Q: What is the target, and where does the binder sit?

A: It is a HIT domain-containing protein from Microbacteriaceae. The site combines short helices, loops and parts of several strands.

Q: The target sequence is: MWWSENEWAALTDPLTCGMCADAHLDENEHSTLVASTATTHVRIARNQAHRGYCIVILREHVTDVGELSPEQLSAFWADAQRAGRAIQAVFDPRKIDYLVMGHRMPHLHCHVFPQHSSDDPKRNVDISDRSDDHSPLALREDARTLRHSWDEQSSSAG

The starting 65-residue minibinder is: MEDKYKGVSEKNALERIAYAASLRGLTFDPKYKDNIVAEELEEFVILTYTTPEGEEVPILVPKDY

Folding the sequences together gives this model.
């Protein structure tokens, strides 16, 4: 059964949206901040069952990819791409999956989800697999390392 | 374990409330942190701050994305 009318209204209203309130924080229950641009916040998830898993969150409260202008869409995906390149350099995954969903959290975000040699390529992506949650201290170190890599990926754009 | 913010750290609860208040043109002074009530639901914690003037400032904290 879908969200109640009140729940869905609260998820889609920028005044009460949880992601609006926590995407910019240094740390929260879900993730640690890696980098911010004019368009997004890039965060490394506490859930590291797939090492390097990050979330690229649009700063503006927009709840459907179809509502973005071409310029916003381009900037959003440029940040996701840059995150993927940074993840590749640090964690060396076999493949990176990019997932834009919104049924659980409608505020626009992209899961940047690494697949490693130990993963089964015949299984669908399962972002709910919490078999390896990192401590805040370990995640801060990952965030620092990833931020350094992120900075190197922007040499052509600044 | 039952705590004041239902699993949300105090630091993050205060930060979220300050943000939510600012969106409404209100201020949050940490000395009024006891005016924050947390309600745990199946998928969320709802933090609601009540200003000294009686204005309610709710914000969702999702348990998962």
């Amino acid at each position: 059964m879908w969200w109640s009318e009140n729940e869905w209204a609260a998820l889609t209203d920028p005044l009460t949206c949880g992601m609006c309130a926590d995407a910019h924080l240094d740390e929260n229950e879900h993730s640690t901040l890696v980098a911010s641009t004019a368009t997004t916040h890039v965060r490394i998830a506490r859930n590291q069952a797939h090492r390097g898993y990050c979330i690229v969150i649009l700063r503006e409260h927009v709840t459907d990819v179809g509502e973005l202008s071409p310029e916003q869409l381009s900037a959003f995906w440029a940040d996701a791409q840059r995150a993927g390149r940074a993840i590749q350099a640090v964690f060396d995954p076999r493949k990176i999956d990019y997932l834009v969903m919104g049924h659980r959290m409608p505020h626009l975000h992209c899961h940047v989800f690494p697949q490693h040699s130990s993963d089964d390529p015949k299984r669908n992506v399962d972002i709910s697999d919490r078999s390896d949650d990192h401590s805040p201290l370990a995640l801060r170190e990952d965030a620092r390392t990833l931020r350094h890599s992120w900075d190197e990926q922007s040499s052509s754009a600044g | 374990m039952e705590d004041k913010y239902k699993g949300v750290s105090e630091k993050n609860a205060l930060e979220r409330i300050a943000y939510a208040a600012s969106l409404r043109g209100l201020t949050f002074d940490p000395k009024y942190k006891d005016n924050i009530v947390a309600e745990e639901l199946e998928e969320f914690v709802i933090l609601t701050y009540t200003t000294p003037e009686g204005e309610e400032v709710p914000i969702l904290v999702p348990k998962d994305y």

What kind of evidence is there?

A: Every structure is a computed model of the complex, and every binding outcome is a prediction, not a measurement.

Q: With the starting design as the baseline, what does R16K/L60M do?

A: It is far less likely to bind, by the model. In the baseline, Arg16 on the binder's first helix forms salt bridges with target Asp22 and Glu29, while Leu60 on its third strand packs against target Ala10 and Leu11. The variant has no reliable placement, and the mutations cannot be judged separately.

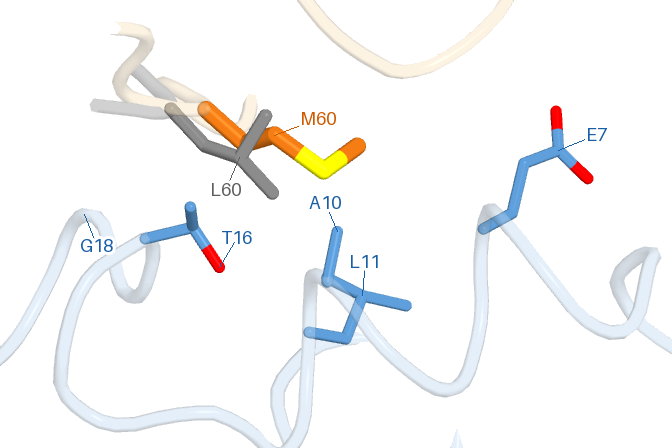
L60M near target Ala10, Leu11 and Thr16, with the old side chain gray, the new one orange and target residues blue. In every panel, a dashed line is a polar contact in that particular model; the text goes by what most predictions agree on, which may be fewer bonds.

Q: And I59W, on the third strand?

A: It is far inferior by the score. Ile59 rests against target Thr16 and Ala21, and with tryptophan the model finds no convincing complex. The large ring probably does not fit.

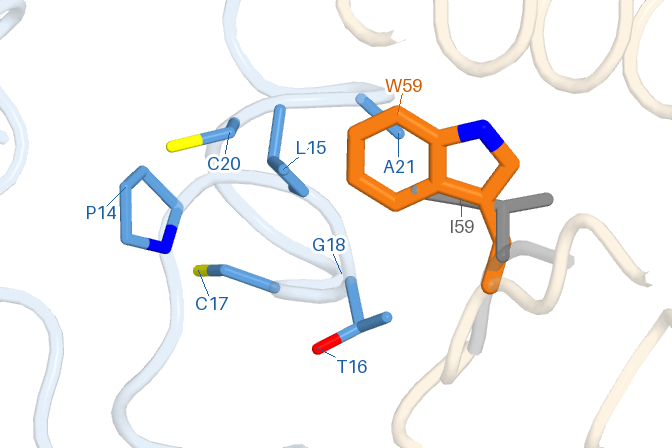
I59W beside target Thr16, Cys17, Gly18 and Ala21.

Q: What about L23H/R24L/Y65K?

A: By the model, binding is much less likely. In the baseline, helix residues Leu23 and Arg24 touch target Leu15, with Arg24 hydrogen-bonding to its backbone. The terminal Tyr65 packs against target Met19, His30 and Ile55 and bonds to Asp22. With all three replaced, the pose is uncertain.

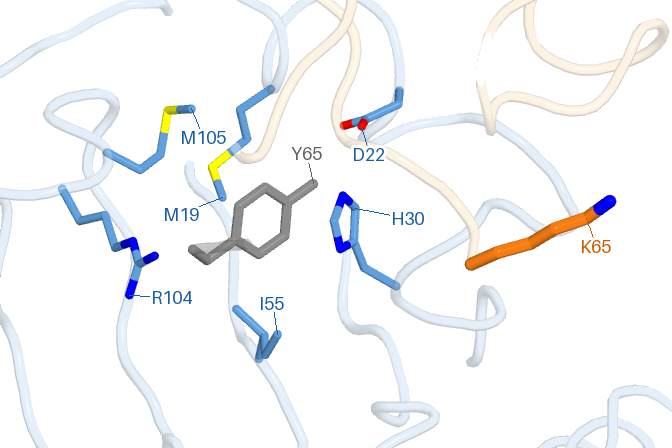
Y65K, with the variant laid onto the earlier design's pose, near target Met19, Asp22, His30 and Ile55.

Q: How does R16Y fare?

A: It is more likely to bind, by the model, and becomes the baseline. Arginine's two salt bridges go, but tyrosine lies against target Gly18, Ala21 and Asp22 and hydrogen-bonds to Asp22. Binder Asn12 also gains a bond to target Glu29. A rigid ring with a polar tip seems to suit this patch of small residues better than a flexible charge.

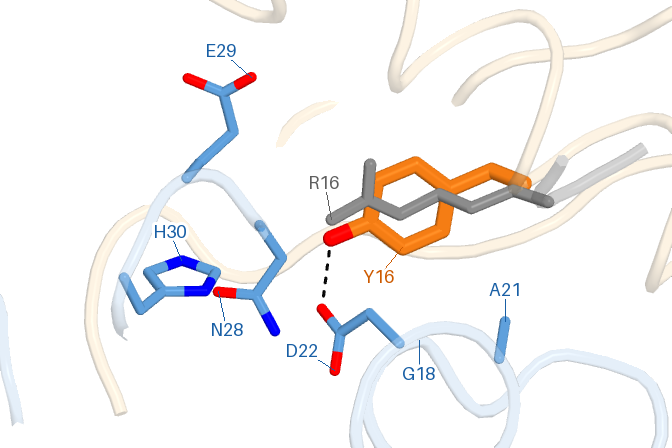
R16Y among target Gly18, Ala21, Asp22 and Glu29.

Q: What comes of N12H/K63W?

A: The pair is inferior by the score. On the helix, His12 keeps the bond to target Glu29 and adds packing with Asn28, but binder Glu15 loses touch with target Leu25. Tail position 63 only grazes target His30 either way. The lost packing may contribute.

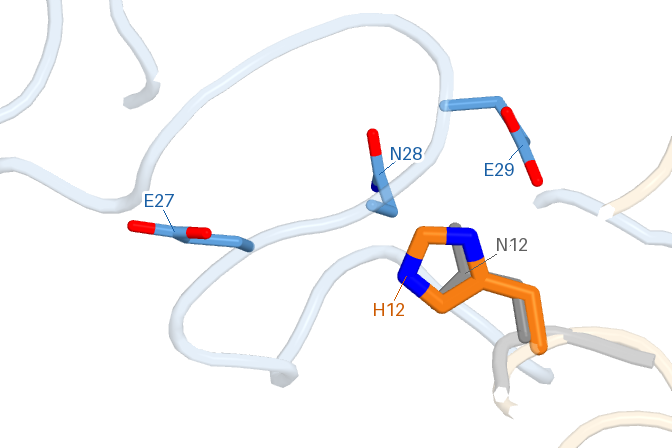
N12H near target Glu27, Asn28 and Glu29.

Q: And E43R/K63E?

A: The model makes it far less likely to bind. Binder loop residue Glu43 packs against target Trp3 and pairs with Arg104, whereas Arg43 puts two positive charges close together. That repulsion plausibly outweighs Glu63's new backbone bond to target His30.

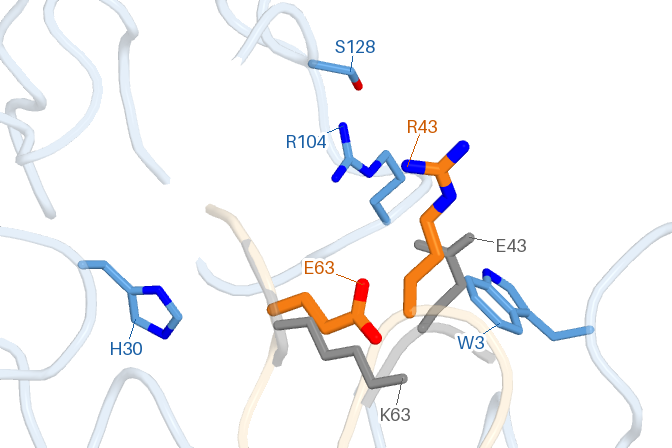
E43R and K63E with target Trp3, His30 and Arg104.

Q: What does L60V/D64I do?

A: It is about level by the score, and the baseline stays. Val60 loses contact with target Leu11 but keeps Ala10 and the backbone bonds to Thr16 and Gly18. In the tail, Ile64 trades a salt bridge with target Arg130 for packing on Ile127 and Ser128. The changes may be neutral or may cancel.

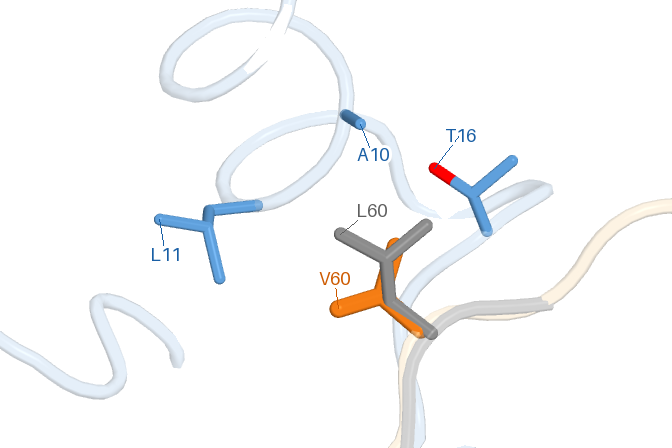
L60V beside target Ala10, Leu11 and Thr16.

Q: And L23A/L60V?

A: This design is superior by the score, and both mutations carry forward. Val60 again keeps its backbone bonds, Ala23 largely withdraws from target Leu15, and binder Tyr19 gains a hydrogen bond to the backbone of target Pro14. Smaller side chains may let the helix settle differently, though neither mutation is tested alone.

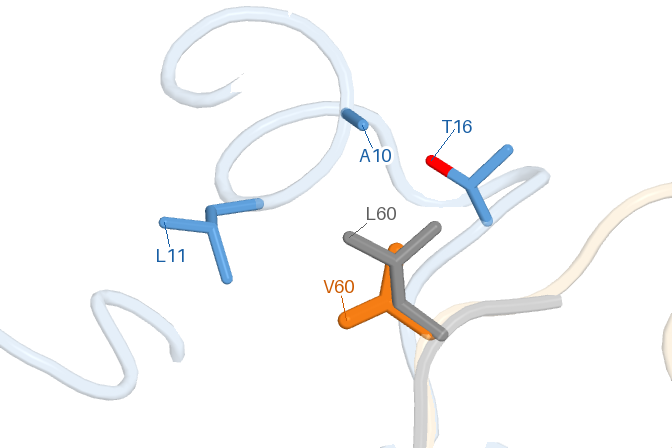
L60V with target Ala10, Leu11 and Thr16.

Q: What happens with Y16Q?

A: Binding becomes far less likely, by the model, and no dependable pose emerges. Glutamine can hydrogen-bond but lacks the ring that covers target Gly18, Ala21 and Asp22, which suggests that tyrosine's shape matters.

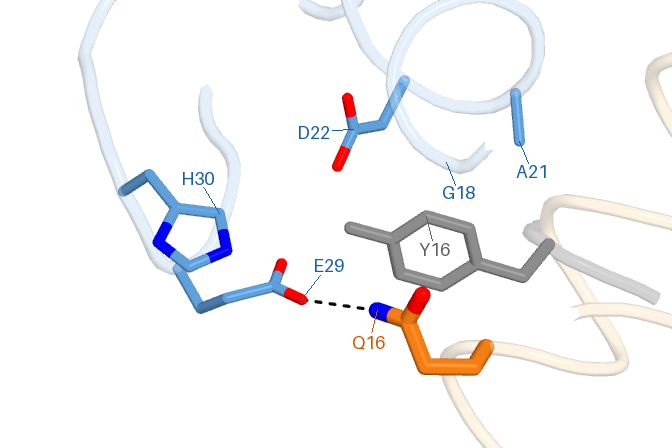
Y16Q near target Gly18, Ala21 and Asp22.

Q: How about E15K/K63A?

A: By the score it is much inferior. Helix residue Glu15 packs against target Leu25, which lysine hardly reaches, while position 63 stays marginal. Binder Glu43 also loses target Trp3, and binder Tyr65 its packing on Asp22. The loosening is spread out, and its cause is unclear.

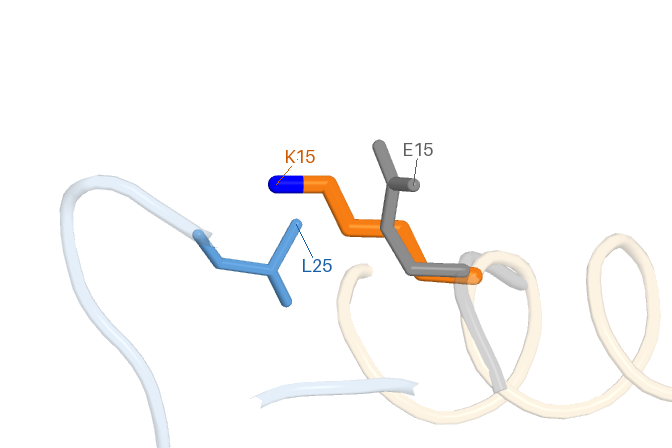
E15K beside target Leu25.

Q: And L41G/V60P?

A: It is far less likely to bind, by the model. Loop position 41 has no lasting contact before or after. Proline lacks an amide hydrogen, and Pro60 loses both backbone bonds to target Thr16 and Gly18, while binder Arg24 releases target Leu15. Broken backbone pairing is the likeliest explanation.

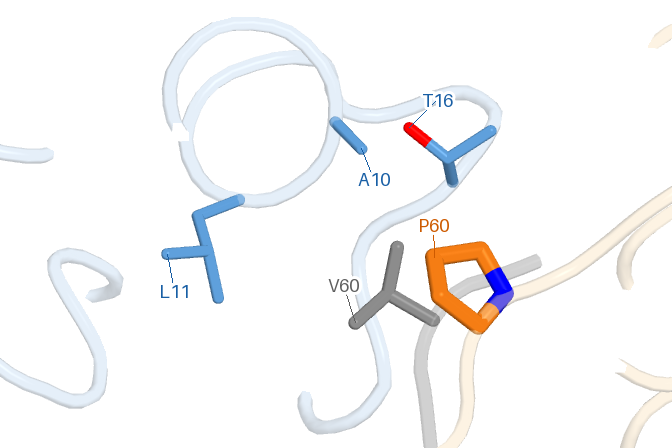
V60P near target Ala10, Leu11 and Thr16.

Q: What does A21L/A23L/K63L give?

A: A design that is inferior by the score. Binder helix position 21 stays off the target, and Leu63 only brushes it. Leu23 regains target Leu15, but binder Tyr19 and Arg24 lose their bonds to the target backbone. This fits the idea that bulk at 23 shifts the helix, without proving it.

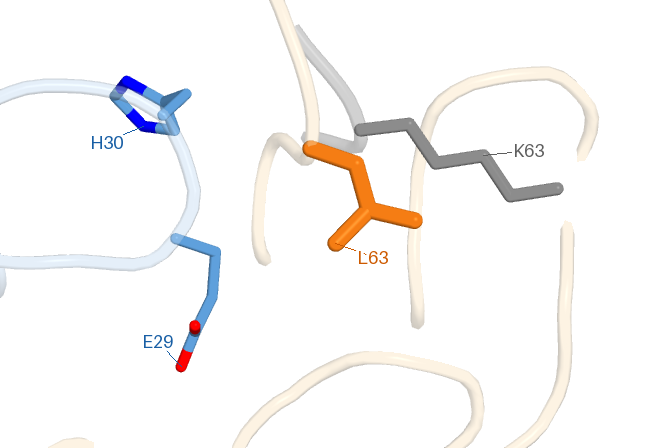
K63L near target Glu29 and His30.

Q: What about N12W?

A: The model rates it much less likely to bind. Tryptophan spreads over target Leu25, Glu27, Asn28 and Glu29 but gives up asparagine's bond to Glu29. Binder Glu15 loses target Leu25, and binder Tyr19 its bond to Pro14. The extra bulk apparently displaces useful neighboring contacts.

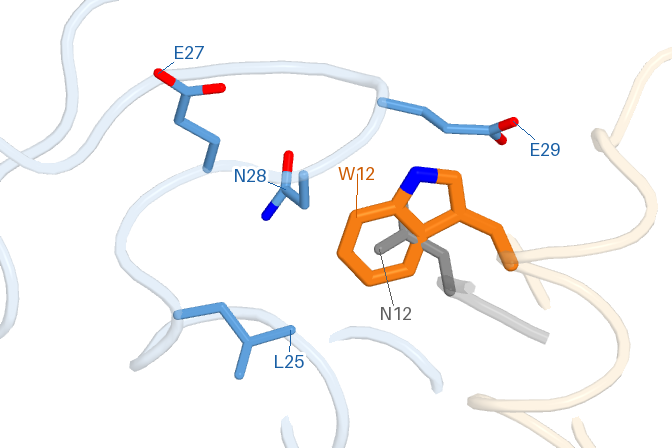
N12W against target Leu25, Glu27, Asn28 and Glu29.

Q: And Y16R/D64V?

A: It is far inferior by the score. Arg16 restores the salt bridges with target Asp22 and Glu29 but leaves Gly18, and Val64 forfeits the bridge to target Arg130. Binder Asn12 and Tyr19 lose their bonds to target Glu29 and Pro14. This agrees with the earlier preference for tyrosine, although Val64 may share the cost.

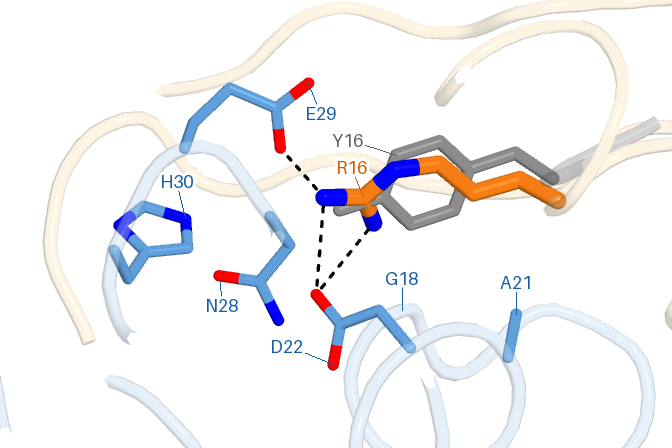
Y16R among target Gly18, Ala21, Asp22 and Glu29.

Q: What does K63F do by itself?

A: It makes binding less likely, by the model. Lys63 scarcely meets target His30, whereas Phe63 and its neighbor Pro62 both form backbone bonds to it. These contacts do not explain the decline.

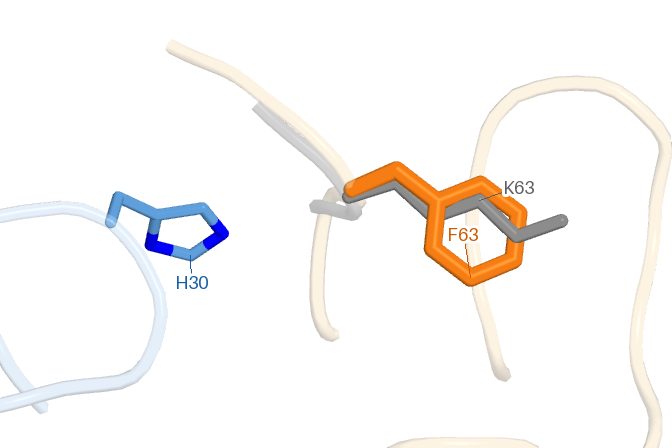
K63F beside target His30.

Q: How does V60R/P62E fare?

A: Far inferior by the score, with no trustworthy pose. In the baseline, these third-strand residues pack against target Ala10, Gly18 and Met105. Charged side chains are probably ill suited to such a nonpolar surface.

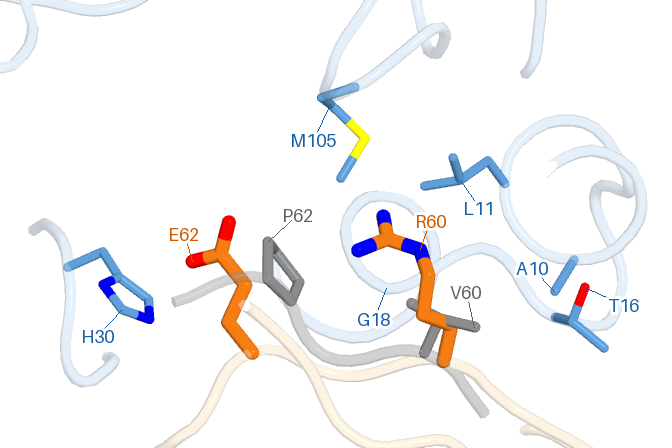
V60R and P62E near target Ala10, Leu11, Gly18 and Met105.

Q: And G7D/V8I/V37T?

A: It is more likely to bind, by the model, and becomes the baseline. In the loop before the binder's first helix, Ile8 packs against target Glu29, which valine only skims. Position 7 remains peripheral, and Thr37 on the first strand has no stable contact. The added packing may help, but no trial isolates it.

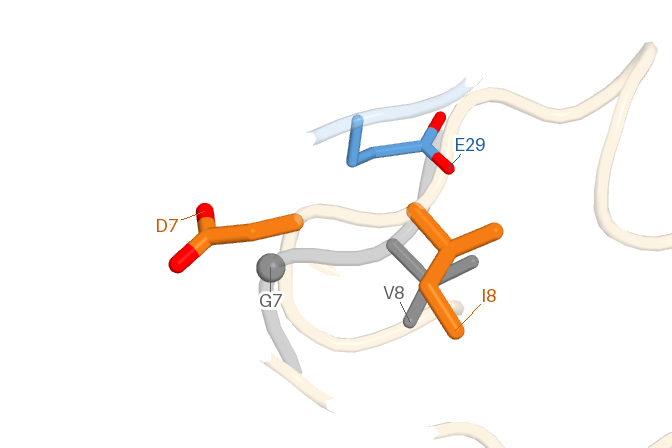
V8I and G7D beside target Glu29.

Q: What about Y19F/F44V?

A: The score finds it far inferior. On the helix, Phe19 still packs against target Cys20 and Ala21 but lacks the hydroxyl that bonds to Pro14. On the second strand, Val44 loses nearly all of phenylalanine's packing against target Trp3, Leu11 and Met105. Either loss could matter.

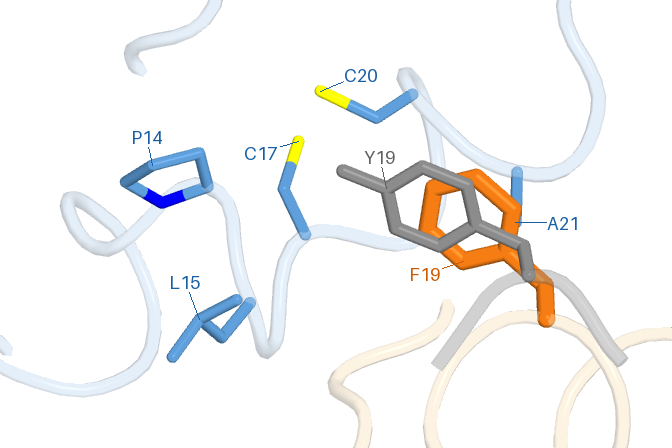
Y19F near target Pro14, Cys20 and Ala21.

Q: Which design is best overall?

A: The one carrying G7D/V8I/R16Y/L23A/V37T/L60V. By the model it is far more likely to bind than the start, and its interface is predicted with confidence.

Its sequence is: MEDKYKDISEKNALEYIAYAASARGLTFDPKYKDNITAEELEEFVILTYTTPEGEEVPIVVPKDY

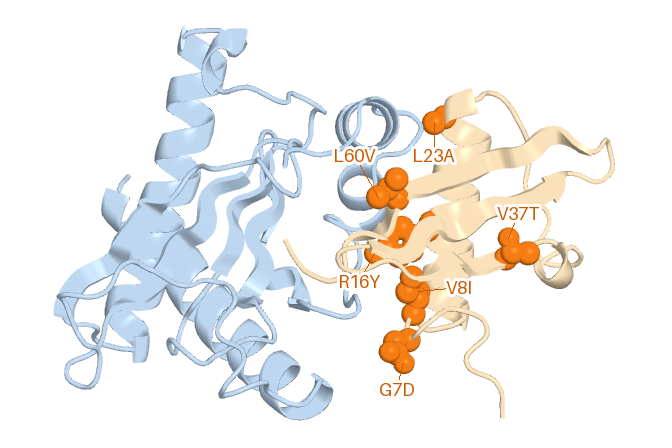
The final complex, with the target pale blue, the binder pale orange and side chains that differ from the start as orange spheres.

Q: What does this target want from a binder?

A: The predictions favor a strand that pairs with the backbone of target Thr16 and Gly18, carrying compact nonpolar side chains: Ile59, Val60 and Pro62. On the binder's helix they favor Tyr16 over target Gly18, Ala21 and Asp22, and a small polar Asn12 bonding to Glu29. The best design also has Ile8 against target Glu29, a small Ala23, and Tyr19 and Arg24 bonding to the target backbone.

Replacements of binder Phe44, Tyr65, Glu43 and Asp64 come only in combinations, so the evidence there is weaker. It points to keeping the two aromatics on their largely nonpolar patches and Glu43 opposite target Arg104, while Asp64 may be replaceable. The predictions disfavor tryptophan at 12 or 59, glutamine at 16 and phenylalanine at 63, and probably proline at 60, charges at 60 and 62, and a positive residue at 43.